Student: The target is quinol monooxygenase YgiN from an unclassified Candidatus Kentron, possibly just one domain of it.

Target sequence: MSVNVFVELKVKKDRLDEFKVFMEEQISAMVGREGFFSVTFTQSQDDPSMFFLLSAWDTEERCQEHREWRREKGDIDTFKEYLVEDPRRIVCNQIKHTENKGKQSG

Starting minibinder: GRVVTEGVGDFRVEVQRIPVDPERGLAILRIRLFINGKEIEVNLLIPPDARSERKLRAIAAYAARRYGLSEKEKEVVLKALRKD

Modelled complex:
Amino acid sequence: MSVNVFVELKVKKDRLDEFKVFMEEQISAMVGREGFFSVTFTQSQDDPSMFFLLSAWDTEERCQEHREWRREKGDIDTFKEYLVEDPRRIVCNQIKHTENKGKQSG
Amino acid sequence: GRVVTEGVGDFRVEVQRIPVDPERGLAILRIRLFINGKEIEVNLLIPPDARSERKLRAIAAYAARRYGLSEKEKEVVLKALRKD
Repeated sequence: MSVNVFVELKVKKDRLDEFKVFMEEQISAMVGREGFFSVTFTQSQDDPSMFFLLSAWDTEERCQEHREWRREKGDIDTFKEYLVEDPRRIVCNQIKHTENKGKQSG
Repeated sequence: GRVVTEGVGDFRVEVQRIPVDPERGLAILRIRLFINGKEIEVNLLIPPDARSERKLRAIAAYAARRYGLSEKEKEVVLKALRKD
């Protein structure tokens, strides 16, 4: 069953620009991984220290495999150094996904 | 395609853009750092506006903090990014 992972991140205010670069590197490592579908990385307009990730994966197992690989590299510890508090992470089953652009443009 | 190279002393950096999704304008910005005979490869999935001075300075600062670059080495990275 395909899954979506939501992550809420509160980033240290003096590290915002570097955090964006760190995340660009982390996201680049996801490109081409088996079972990875997509990621959306967003920053709140009202509170620039708040970021949200929405990723989509073939299965929870594929997501967990990637997460374990990042942990072995030390990337999870590096990730935490940017944060004010532990991230909030929620794994969801995808009920419906609808896209307007691909069908209307093509 | 084009590789931009800069260096100081034994430190060298190569910067290039690698297309990922040409229709969406997405690319990987690849930064290779050559430090003490070792190669470190940093790959960033870049947004369309990755060329702003603020963005380039953030990239150089990130690399410097993560890989222990001197201020001189950080400036070499920034120089390469500006030429890309």

Tutor: Every structure and binding outcome here is computed, not measured.

Student: Would the binder mutations I59R and Y62K help or hurt the interaction?

Tutor: Hurt, badly, by prediction. In the binder's first helix, I59 rests on target V21, while Y62 lies against V21, F22 and E25 and hydrogen-bonds to E25. The mutant has no reliable pose, perhaps because charged side chains suit the greasy V21 and F22 poorly.

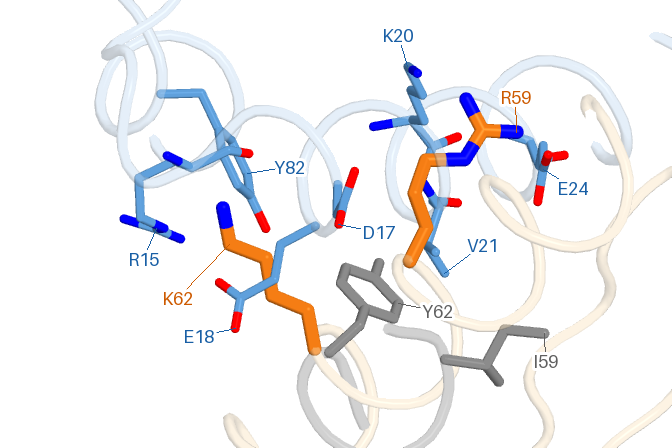
Y62K and I59R overlaid on the earlier pose near target E18, V21, E24 and Y82, with old side chains gray, new ones orange and target residues blue. Each close-up shows one of several predicted models, with close polar atoms joined by dashes; the discussion ignores those that don't recur across predictions.

Student: Would N43L with Y62W make the binder better?

Tutor: Probably not; it looks far worse, with no dependable placement. N43, on the binder's fourth strand, hydrogen-bonds to target S28 through backbone, which leucine could also do. Tryptophan may be too bulky at 62, but neither mutation is tested alone.

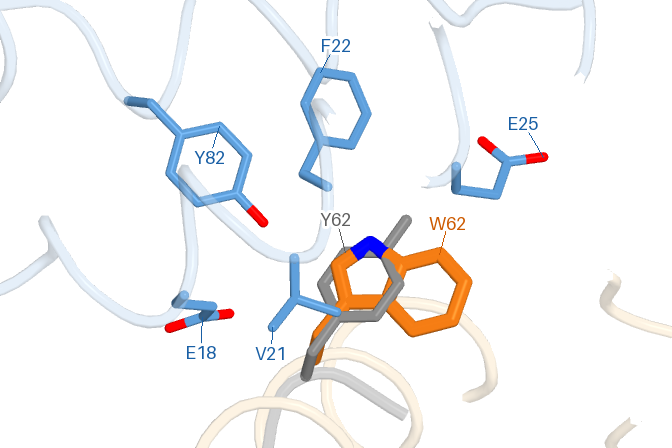
Y62W beside target V21, F22, E25 and Y82.

Student: Do I59M and Y62L weaken the interaction?

Tutor: Yes, severely, in the prediction, and the pose becomes uncertain. Both side chains remain hydrophobic, so greasiness alone seems insufficient around target V21 and F22; shape probably matters too.

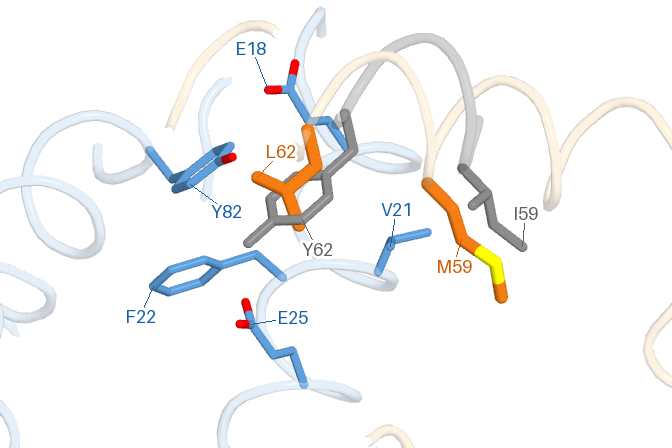
Y62L and I59M near target V21, F22 and E25.

Student: Does the L45K, Y62Q mutant bind more tightly or more loosely than the current lead?

Tutor: Far more loosely, it is predicted, with no trustworthy pose. Binder L45 makes a backbone-to-backbone hydrogen bond with target E24 and touches I27 and S28. Lysine brings charge to that spot while glutamine removes the ring at 62; either could be costly.

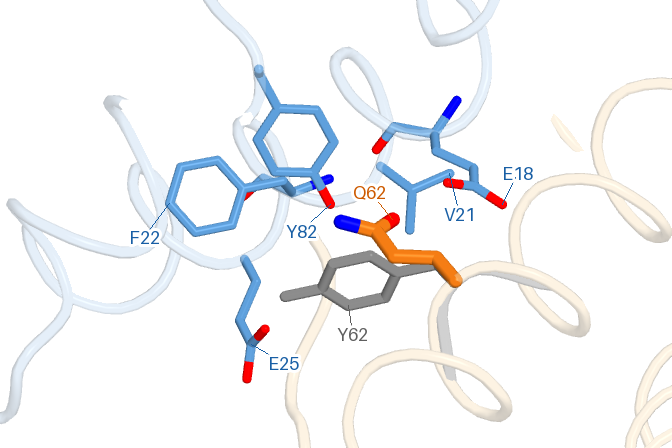
Y62Q overlaid on the earlier pose near target V21, F22 and E25.

Student: Would R54E and R66S help or hurt?

Tutor: They are expected to hurt greatly. Binder R54 forms a salt bridge with target D17, and R66 with E25 and D75. No convincing pose emerges, plausibly because both positive charges vanish and one turns negative opposite an acid.

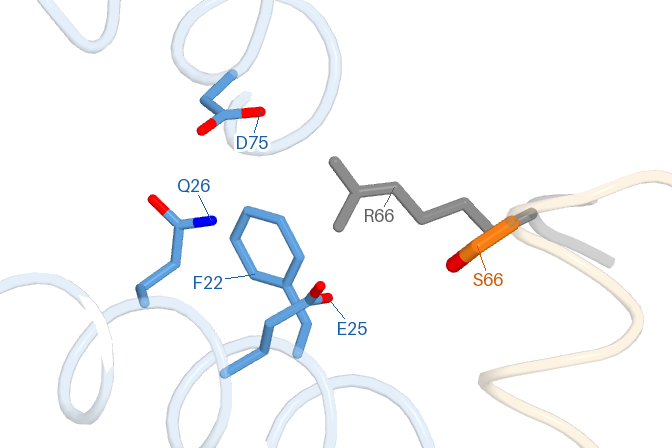
R66S overlaid on the earlier pose near target E25 and D75.

Student: Would R54N with R66F be an improvement?

Tutor: Probably not; it looks much worse, and its placement is unresolved. Neither replacement can form those salt bridges, which suggests that losing the positive charges does damage even without added repulsion.

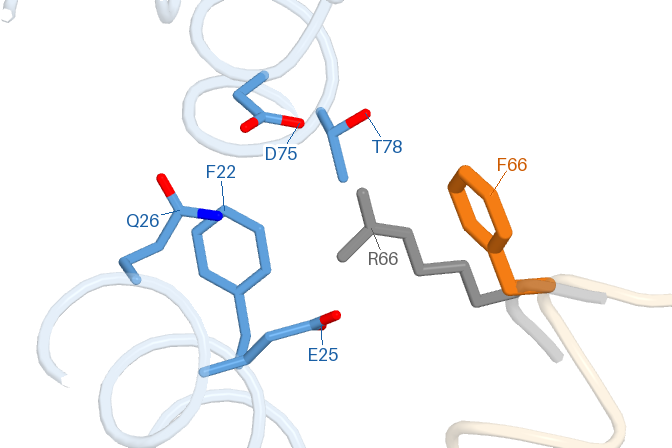
R66F overlaid on the earlier pose near target F22, E25 and D75.

Student: Do L45V and R65H weaken the interaction?

Tutor: Yes, the modelled interaction weakens. Valine keeps leucine's contacts with target E24, I27 and S28. Histidine leaves the like-charged target R15, but trades the salt bridge with E18 for a hydrogen bond to E81. That trade may be the cost, though the smaller valine could contribute.

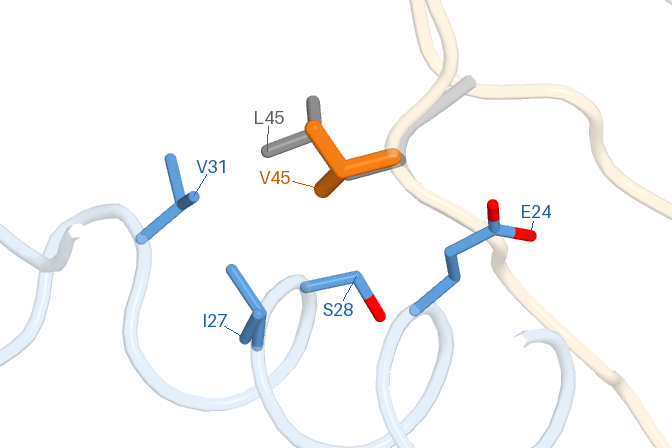
L45V beside target E24, I27, S28 and V31.

Student: Is binding tighter or looser with Y62R and R66N?

Tutor: Much looser, by prediction, and no pose is credible. Arginine at 62 apparently cannot make up for losing both the ring against target V21 and F22 and the charge facing E25 and D75.

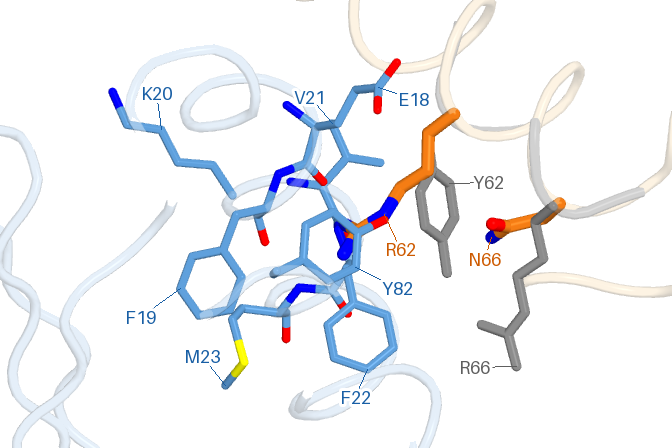
Y62R and R66N overlaid on the earlier pose near target E18, V21, F22 and Y82.

Student: Would R54A and R65W help or hurt?

Tutor: Hurt, heavily, in the model, which finds no reliable arrangement. Both replacements are uncharged, so a likely cause is losing the salt bridges to target D17 and E18.

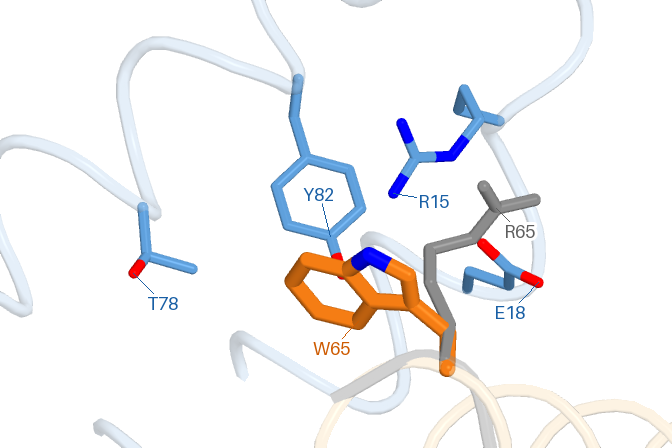
R65W overlaid on the earlier pose near target R15, E18 and Y82.

Student: Would Q16E with A61L make the binder better?

Tutor: Probably, yes, and this mutant becomes the current lead. Binder position 16, on the second strand, has no lasting target contact either way. L61 touches target E18 as alanine did, perhaps covering more of it, and binder R65 stops pressing against target R15. The credit cannot be divided between the mutations.

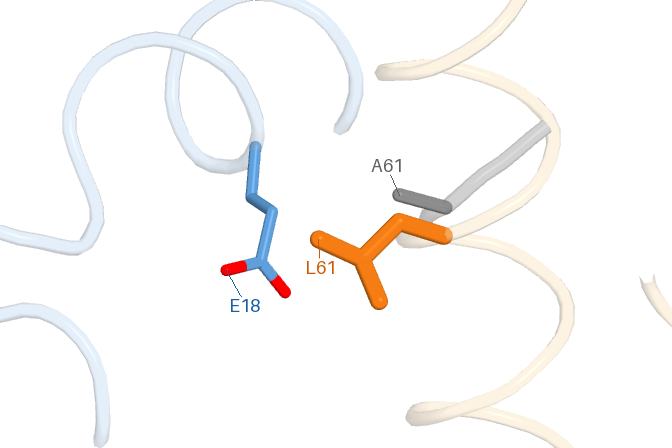
A61L beside target E18.

Student: Do P48F and A63L weaken the interaction?

Tutor: No, the predicted interaction tightens, and both join Q16E and A61L in the current lead. Neither loop position 48 nor helix position 63 steadily touches the target, before or after, and binder Y62 stops packing against target E25. The contacts don't explain the gain; the binder's own fold might be steadier.

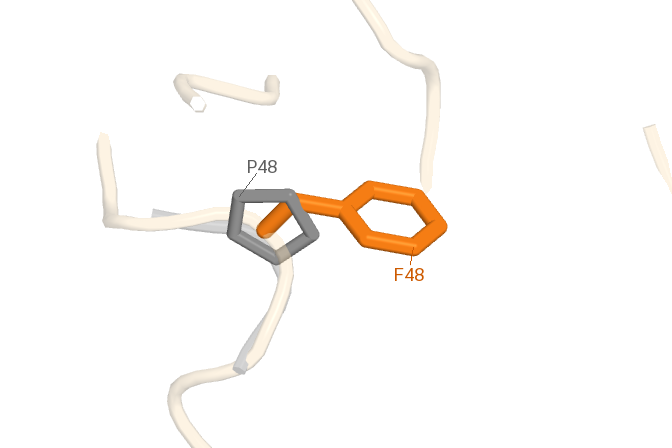
P48F, with no target residue close enough to draw.

Student: Does the L44I, P47E mutant bind more tightly or more loosely?

Tutor: Neither; it is expected to bind about as well, so the current lead stays. On the binder's fourth strand, L44 touches target V21, E24 and E25, isoleucine only E24, and position 47 has no steady contact. Binder I46 also loses E24, but I28 gains target S28 and Y62 regains its E25 packing, possibly compensating.

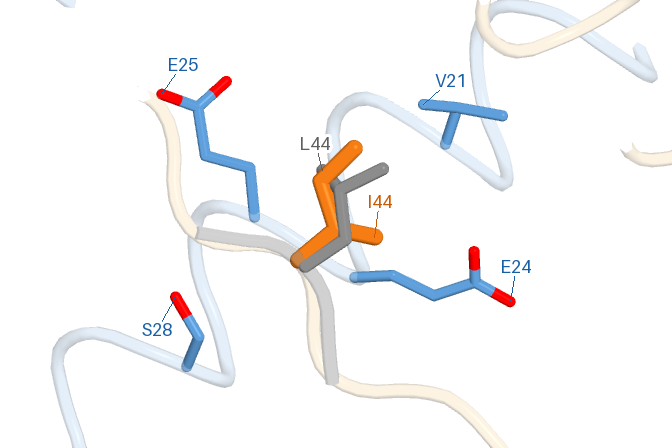
L44I near target V21, E24, E25 and S28.

Student: Would I59M and Y62H help or hurt?

Tutor: Hurt, considerably, by prediction. Methionine still touches target V21. Histidine keeps V21, F22 and the hydrogen bond to E25, while tyrosine's packing against Y82 becomes a hydrogen bond. So little changes that the contacts hardly explain the drop; a smaller, more polar ring or a floppier residue at 59 may fit less well.

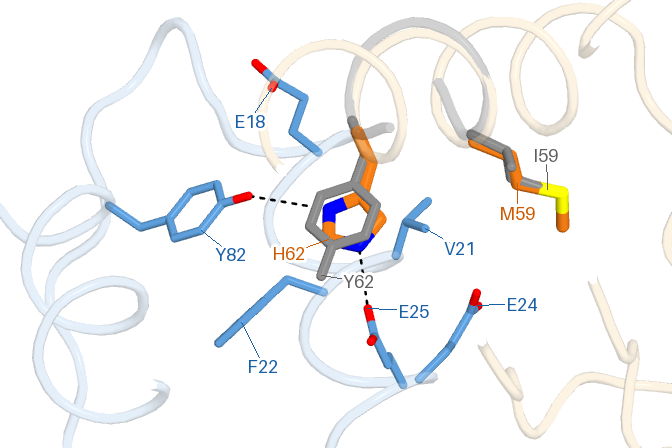
Y62H and I59M near target V21, F22, E25 and Y82.

Student: Would P47D with Y62F improve the binder?

Tutor: Probably not; it looks unchanged, and neither is kept. Position 47 still makes no steady contact. Phenylalanine holds target V21 and F22 and adds E18, giving up Y82 and the hydrogen bond to E25, while binder V42 loses E25. The six-membered ring therefore seems to matter more than the hydroxyl.

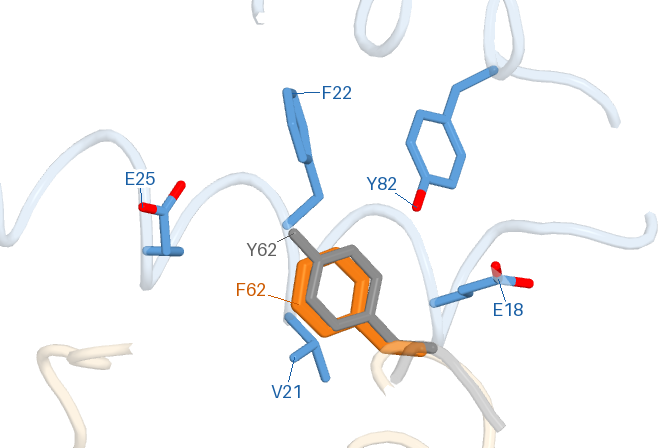
Y62F among target E18, V21, F22, E25 and Y82.

Student: Do I46V and K55W weaken the interaction?

Tutor: Yes, the computed interaction is far weaker. Binder I46 rests on target E24, which the shorter valine only grazes, and K55 forms a salt bridge with the same residue. Tryptophan lies against target K20, V21 and E24 instead, apparently a poor exchange for that charge pairing and packing.

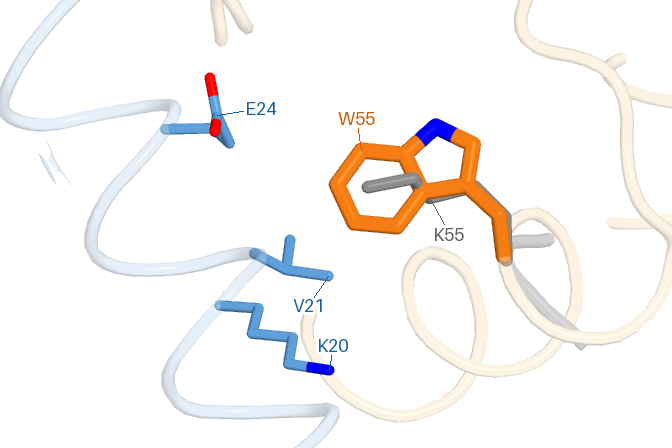
K55W beside target K20, V21 and E24.

Student: Is binding tighter or looser with I59L and R65L?

Tutor: Far looser, the model suggests, with no settled pose. Leucine at 59 reshapes the side chain facing target V21, and at 65 it cannot form the salt bridge with E18. Either may be responsible.

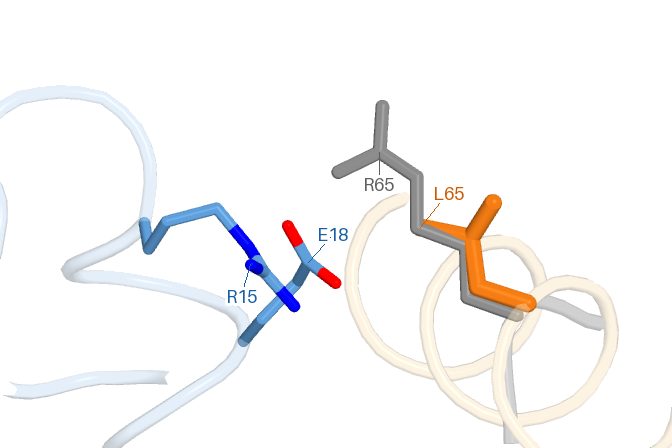
R65L overlaid on the earlier pose near target R15 and E18.

Student: Which design is best overall?

Tutor: The one carrying Q16E, P48F, A61L and A63L. It is predicted to bind far better than the start, with a confidently modelled interface.

Final sequence: GRVVTEGVGDFRVEVERIPVDPERGLAILRIRLFINGKEIEVNLLIPFDARSERKLRAIALYLARRYGLSEKEKEVVLKALRKD

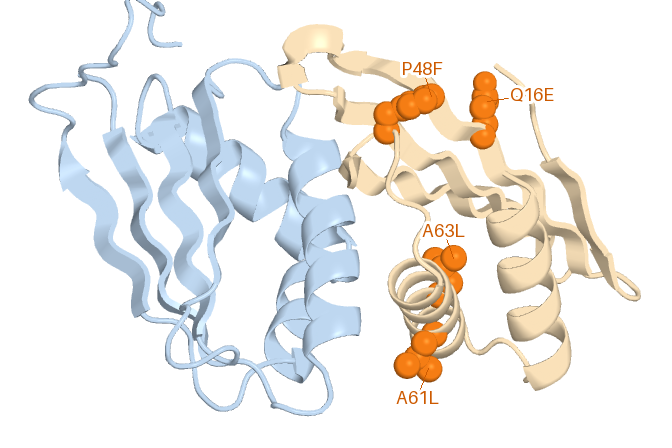
The final complex, target pale blue and binder pale orange, with side chains that differ from the start as orange spheres.

Student: What does this target want from a binder?

Tutor: The predictions favor a hydrophobic center ringed by positive charges. In the center, isoleucine at binder 59 meets target V21, and tyrosine or phenylalanine at 62 covers V21 and F22. Around them, binder R54 pairs with target D17, K55 with E24, R65 with E18, and R66 with E25 and D75.

Alongside, the binder's fourth strand hydrogen-bonds to target S28 and E24 through the backbone at 43 and 45, with hydrophobic side chains at 42 and 44 to 46. Isoleucine at 44 and an acid at 47 appear tolerated. Leucines at 61 and 63, phenylalanine at 48 and glutamate at 16 accompany the predicted gains, though only L61 steadily touches the target.

Since every mutation comes paired, individual blame is uncertain, but the predictions argue against removing those positive charges, replacing I59, shortening L45 or I46, or giving position 62 anything but tyrosine or phenylalanine.